Client: The target is an NADPH-dependent FMN reductase-like domain-containing protein from Actinomycetes, with this sequence: MTKKILIVAASTRPTRIGHHYAEWFAQRAGNHEAFEVQSVDLRELNLPLIDEPRHPRFGDYQHEHTKNWAATVVGADAVVFVMPEYNFAFTAPLKNAIDYLFKEWNDKPVGFVSYGGASGGLRAVNALTPVMFALNMKTVHPVVAIPFAMRYVKDGTLELPESFDETADALVAALADAIGPFEADTQA

The starting minibinder is: GIQEVYEDLLEASYKIKEEVVDNDDLSEEEREEKVQDILMEVYEKYLHSKLYSVVLELGEDIFDSVMSGGDFDKFIEEFKREYLQ

Consultant: Every structure and outcome here is a computer prediction, and none is a measurement.

Client: What happens with Q36E and V54E in the binder?

Consultant: Both sit in helices. Gln36 rests against the target's Phe148 and Arg151, while Val54 has no lasting contact with the target. The pair is predicted to be beneficial, and this variant becomes the incumbent. Glu36 keeps both neighbors and adds a salt bridge to Arg151, and Glu54 stays out of the interface. Pairing opposite charges is a plausible reason, though the swaps are not separated.

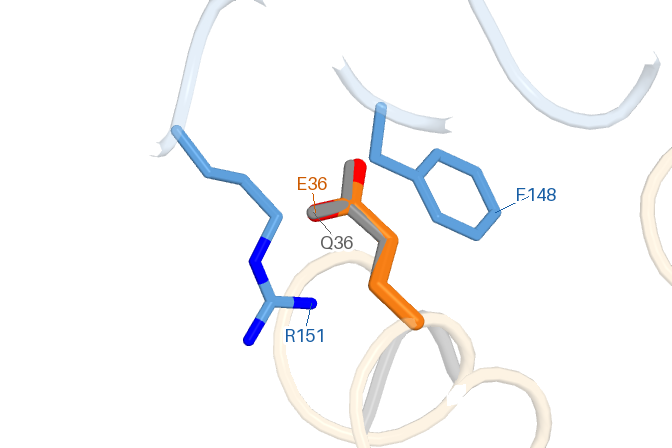
Q36E beside the target's Phe148 and Arg151, with the old side chain gray, the new one orange and target residues blue. Throughout, dashed lines are the polar contacts of just the one model drawn; the description keeps to bonds found in a majority of the models.

Client: How about Y43H with Y52R?

Consultant: Tyr43, in the binder's second helix, hydrogen-bonds to the backbone of target Ala118 and lies against Pro147 and Phe148. Tyr52, in the third, touches target Ala145 and bonds to its backbone. Computed binding drops sharply. The variant has no reliable placement on the target, so its contacts cannot be described. Tyrosine combines a broad ring with a far-reaching hydroxyl, which a shorter histidine or a flexible, charged arginine probably cannot imitate here.

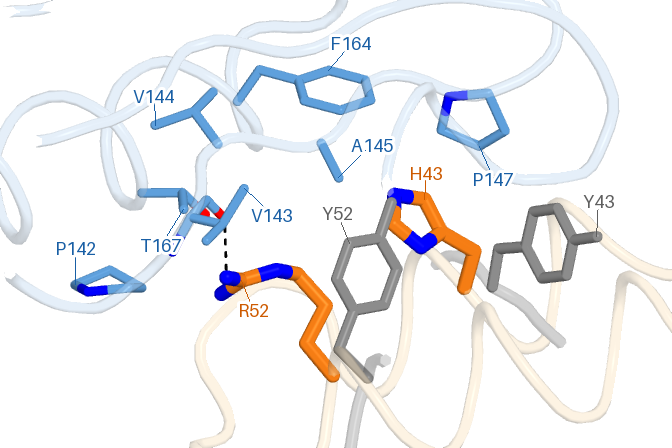
Y52R and Y43H, with target residues including Ala145, Pro147 and Phe164.

Client: And E44K with L47A?

Consultant: Glu44 has no regular partner, while Leu47, in the loop after the second helix, nestles against the target's Ser163 and Phe164. This variant is expected to be a much weaker binder. Lys44 reaches target Pro161 and Ser163, but Ala47 only grazes Thr167, and the binder's Tyr43 loses its hydrogen bond. Removing leucine's bulk may unseat this stretch, although the lysine could contribute.

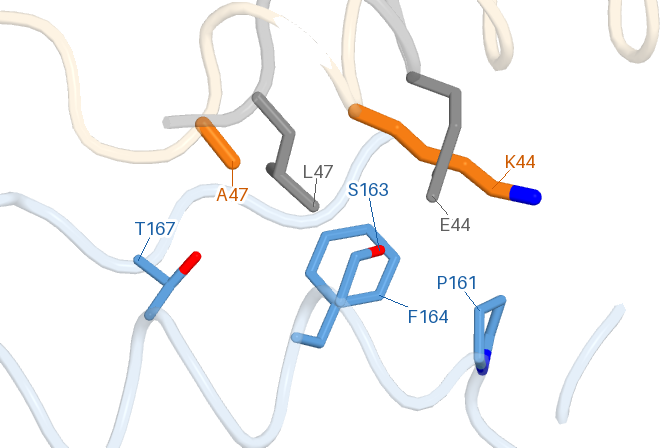
L47A and E44K near the target's Pro161, Ser163, Phe164 and Thr167.

Client: What do S53A and E57L do?

Consultant: Both are in the third helix, where Ser53 touches the target's Leu122 and Glu57 brushes Leu122 and Asn126. Together they are predicted to strengthen binding, so both join the incumbent. Ala53 makes only light contact with Leu122, while Leu57 settles against target Arg123. Leucine may suit the hydrocarbon stem of that arginine, and alanine favors a helix more than serine does, so either could help.

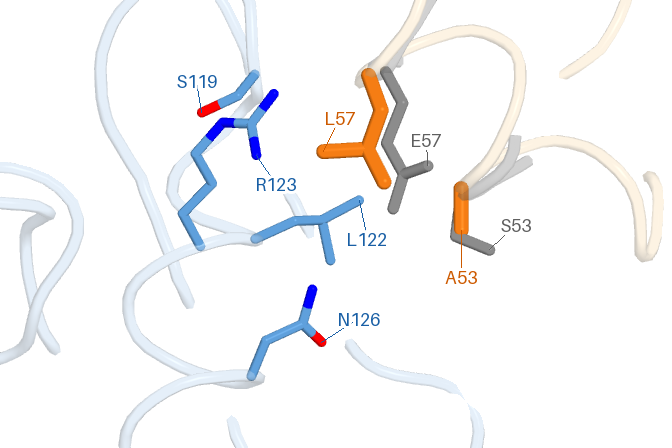
E57L and S53A with the target's Leu122, Arg123 and Asn126.

Client: What about L39A plus E60Q?

Consultant: Leu39, in the second helix, leans on the target's Phe148. Glu60, in the third, contacts Ala118 and Ser119 and forms a salt bridge with Arg123, though it also lies near the negative Glu85. The combination is computed to be unfavorable. Ala39 still reaches Phe148, Gln60 makes a hydrogen bond in place of the salt bridge, and the binder's Phe63 loses its contacts. Any relief from repulsion apparently fails to offset the lost charge pair and reduced packing.

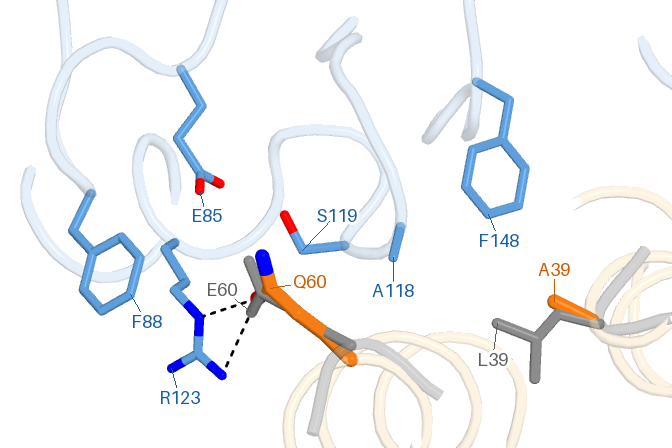
E60Q and L39A amid the target's Glu85, Ala118, Ser119, Arg123 and Phe148.

Client: Suppose we make M40T and A53W?

Consultant: Met40, in the second helix, covers the target's Pro147 and Phe148, and Ala53 just reaches Leu122. Computed binding goes down. Thr40 trades its nonpolar contacts for a hydrogen bond to target Arg151, while Trp53 spreads over Leu122, Val125 and Asn126. The added surface may not make up for uncovering the proline and phenylalanine, or the tryptophan may itself fit poorly.

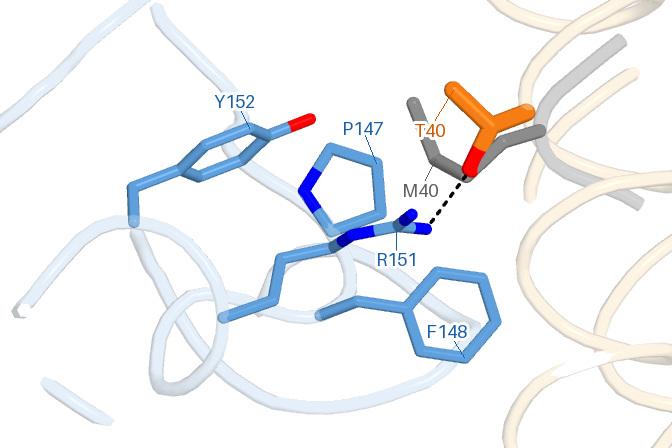
M40T with the target's Pro147, Phe148, Arg151 and Tyr152.

Client: How does L57R fare with F63L?

Consultant: From the third helix, Leu57 meets the target's Arg123, and Phe63 meets Ala118 and Phe148. The swaps are predicted to be strongly deleterious. Arg57 loses touch with the target, and Leu63 only skims the phenylalanine's former partners. Arginine may be repelled by Arg123, and leucine probably lacks the reach of the aromatic ring.

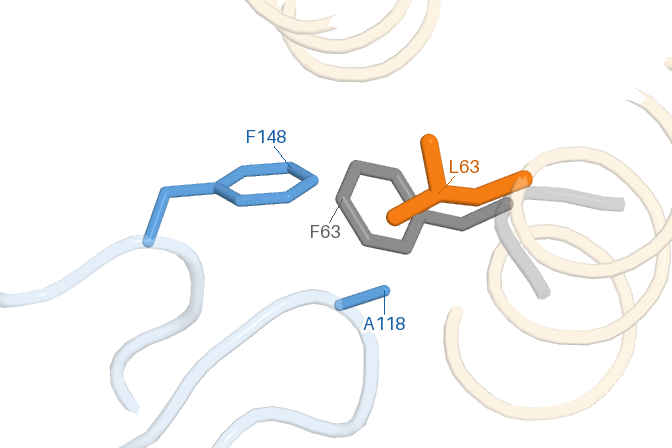
F63L beside the target's Ala118 and Phe148.

Client: What comes of H48M and L56A?

Consultant: His48, in the loop, touches and hydrogen-bonds to the target's Glu166. Leu56, in the third helix, fits among Ser119, Leu122 and Pro147. This pair is predicted to weaken binding greatly. Met48 lies against target Thr167 and Ala170 without the hydrogen bond, Ala56 makes only glancing contacts, and the binder's Tyr43 parts from Phe148. The likely costs are a missing polar link and an underfilled hollow.

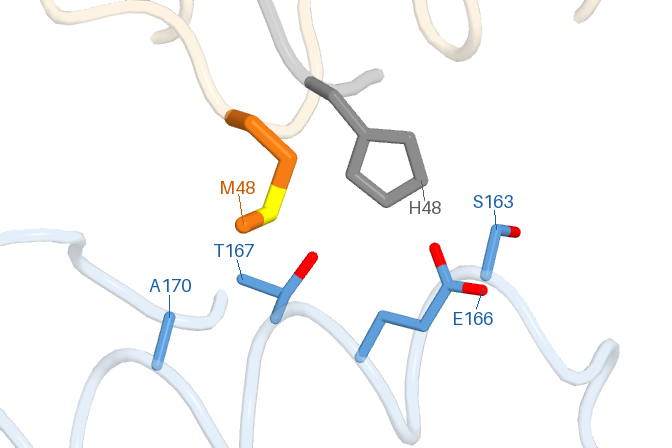
H48M near the target's Ser163, Glu166, Thr167 and Ala170.

Client: And E36I with H48Y?

Consultant: Glu36 touches the target's Phe148 and pairs with Arg151, while His48 bonds to Glu166. The result is computed to be highly unfavorable. Ile36 touches both Phe148 and Arg151, but the salt bridge passes to the binder's Glu33. Tyr48 still bonds to Glu166 and extends to Thr167 and Ala170. Meanwhile the binder's Met40 and Tyr43 leave Phe148, and Tyr43 loses its backbone bond. A hydrogen bond from position 48 seems insufficient when those neighboring contacts are disturbed.

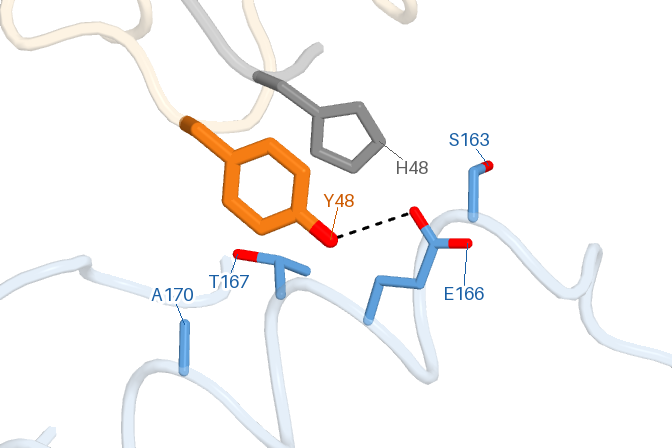
H48Y with the target's Ser163, Glu166, Thr167 and Ala170.

Client: What about V35L and E82R?

Consultant: Val35 is in the second helix and Glu82 in the fourth, and neither engages the target. The variant is expected to be a stronger binder and takes over as the incumbent. Neither Leu35 nor Arg82 engages it either, so contacts do not explain the gain. An effect on the binder's own fold is possible.

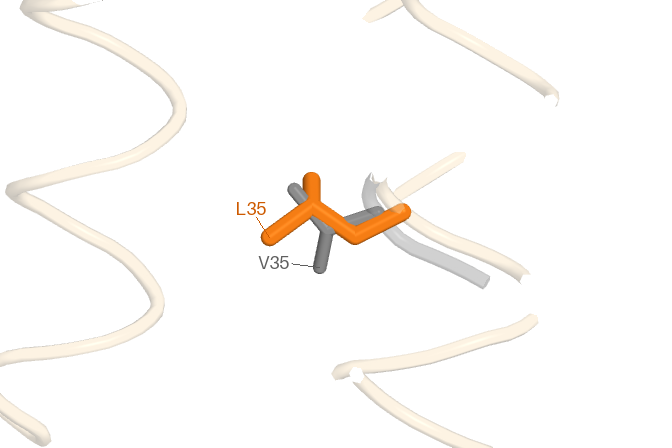
V35L, with no target residue near enough to draw.

Client: How do D37S and L56M turn out?

Consultant: Asp37, in the second helix, forms a salt bridge with the target's Arg151, and Leu56 sits among Ser119, Leu122 and Pro147. These swaps are predicted to be deleterious. Ser37 offers Arg151 a hydrogen bond, and Met56 keeps leucine's partners. Losing the charge may matter, as may replacing a branched side chain with a more flexible one.

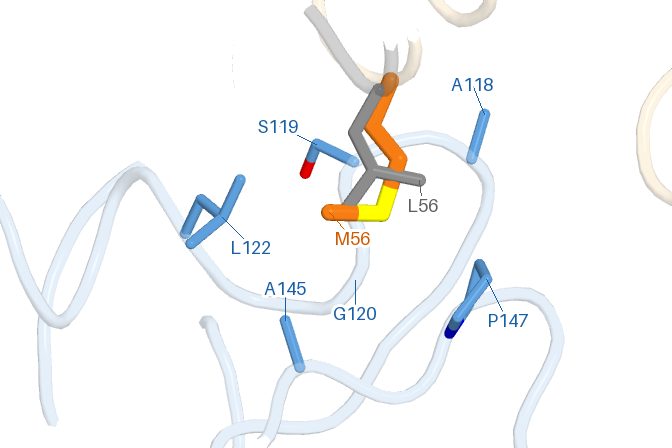
L56M among target residues including Ser119, Leu122 and Pro147.

Client: What is the effect of Q3R with D64N?

Consultant: Gln3, in the first helix, and Asp64, in the third, make no consistent contact with the target. The pair is predicted to be neutral, and the incumbent stays. The replacements also remain clear of it, which probably explains why the altered charges matter little.

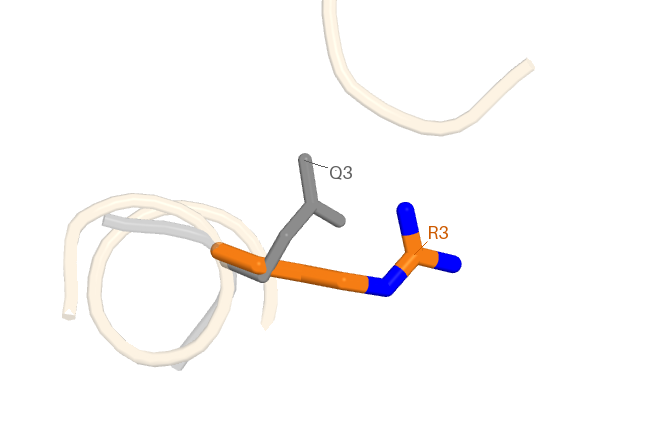
Q3R, with no target residue within drawing range.

Client: And L47P together with Y52A?

Consultant: Leu47 rests on the target's Ser163 and Phe164, and Tyr52 bonds to the backbone of Ala145. Computed binding falls a long way. Pro47 merely brushes target Thr167, and Ala52 loses contact altogether. The binder's Tyr43 abandons Ala118 and Phe148 for Ala145 and Phe164. It appears to move into the vacated space at the expense of its original role.

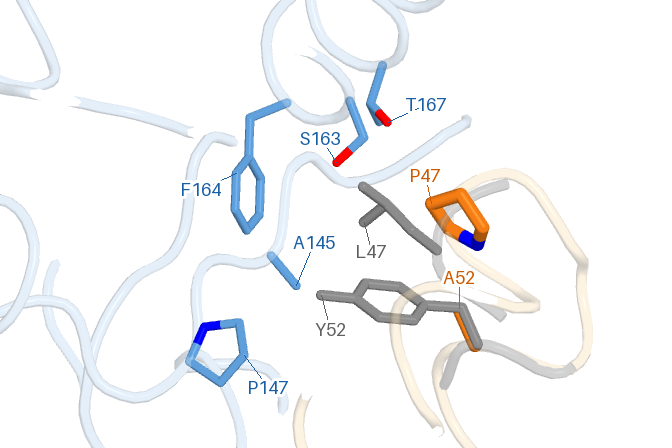
L47P and Y52A with the target's Ala145, Pro147, Ser163, Phe164 and Thr167.

Client: What if Q3R is paired with S13M?

Consultant: Gln3 and Ser13 both belong to the first helix and have no regular target partners. Computed binding is essentially unchanged, so neither swap is kept. Arg3 and Met13 find no partners either, consistent with this helix lying outside the interface.

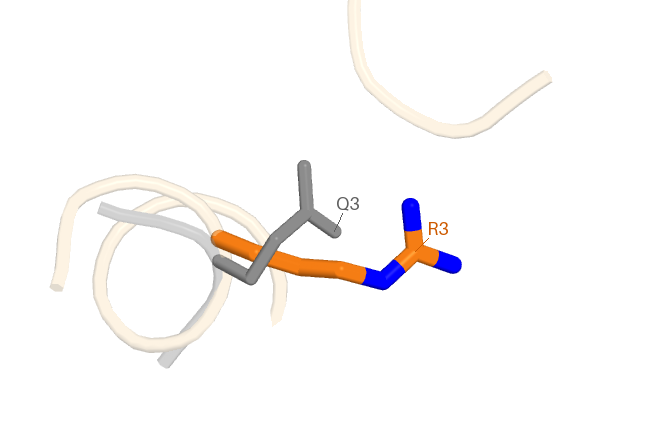
Q3R, without any target residue close enough to show.

Client: How about D25S with E36Q?

Consultant: Asp25 sits in a loop, out of contact with the target, and Glu36 touches Phe148 and pairs with Arg151. This variant is expected to bind about as well as the incumbent, which is retained. Ser25 makes no contact, and Gln36 touches both target residues without the salt bridge. That tempers the earlier reading of Q36E: its charge may be dispensable here, perhaps because the binder's Asp37 also pairs with Arg151.

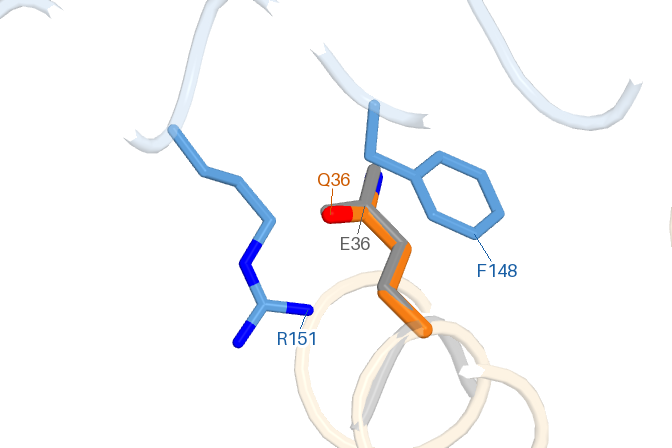
E36Q next to the target's Phe148 and Arg151.

Client: What do L56F and E60L give?

Consultant: Leu56 occupies the space between the target's Ser119, Leu122 and Pro147, and Glu60 pairs with Arg123 beside Ala118 and Ser119. The change is predicted to weaken binding severely. Phe56 extends to target Ala145, from which the binder's Tyr52 detaches. Leu60 touches Arg123 but cannot form a salt bridge, and the binder's Leu57 loses that arginine too. The larger ring may crowd out the tyrosine, compounding the lost charge pair.

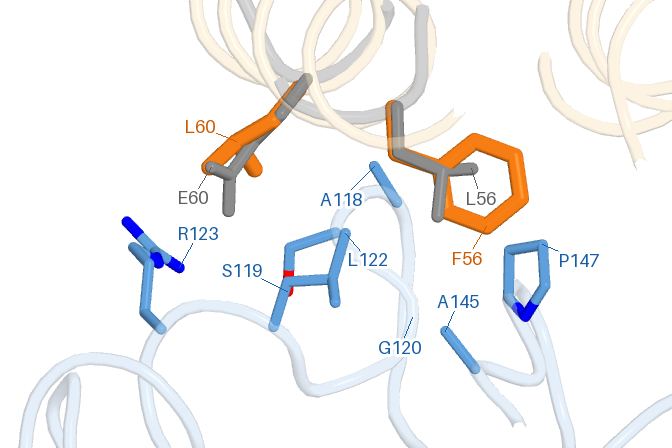
L56F and E60L with target residues including Ser119, Leu122, Arg123, Ala145 and Pro147.

Client: And Y43F with L56A?

Consultant: Tyr43 bonds to the backbone of target Ala118 and covers Pro147 and Phe148, while Leu56 contacts Ser119, Leu122 and Pro147. The variant is computed to be very unfavorable, and the binder shifts on the target. Phe43 keeps its neighbors but has no hydroxyl for the bond, and Ala56 retains only Ser119. The binder's Tyr52 now bonds to Ala118, and Leu47 leaves Ser163 and Phe164. The hydroxyl, the leucine's bulk, or both probably help fix the orientation.

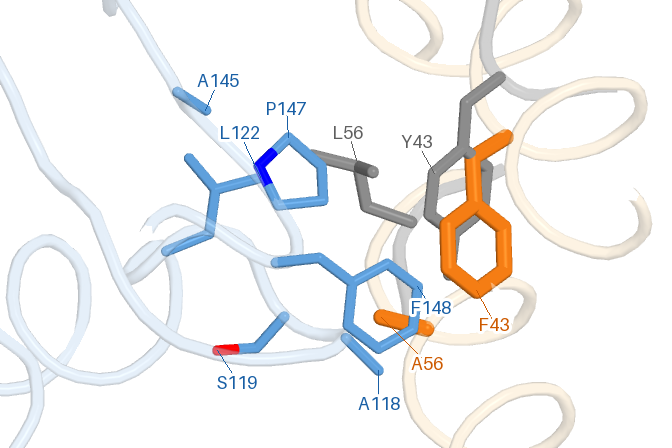
Y43F and L56A with the target's Ala118, Ser119, Leu122, Pro147 and Phe148.

Client: Which design comes out best overall?

Consultant: The incumbent carrying V35L, Q36E, S53A, V54E, E57L and E82R. It has a confidently modelled interface and is expected to be a much stronger binder than the start. Its sequence is: GIQEVYEDLLEASYKIKEEVVDNDDLSEEEREEKLEDILMEVYEKYLHSKLYAEVLLLGEDIFDSVMSGGDFDKFIEEFKRRYLQ

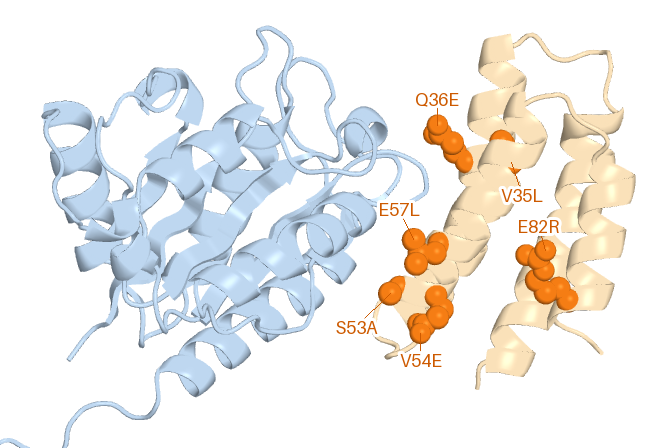
The final complex, with the target pale blue, the binder pale orange and side chains that differ from the start as orange spheres.

Client: So what does this target want from a binder?

Consultant: The predictions favor sizeable nonpolar side chains around the target's Pro147 and Phe148, supplied by the binder's Leu39, Met40, Tyr43 and Phe63. They favor tyrosines at 43 and 52, bonding to the backbone of target Ala118 and Ala145. Leucine suits position 56, where smaller, larger and more flexible replacements all appear in variants with weaker predicted binding. In the loop, Leu47 against target Phe164 and His48 bonding to Glu166 and Thr167 are preferred.

For the target's arginines, the predictions favor Asp37 facing Arg151, with glutamate or glutamine at 36, and Glu60 and Leu57 facing Arg123. They argue against shrinking the nonpolar anchors, removing the tyrosine hydroxyls or the charges at 37 and 60, putting a positive charge at 57, and adding bulk that displaces neighbors. Since the swaps all come in pairs, each single-position preference remains an inference.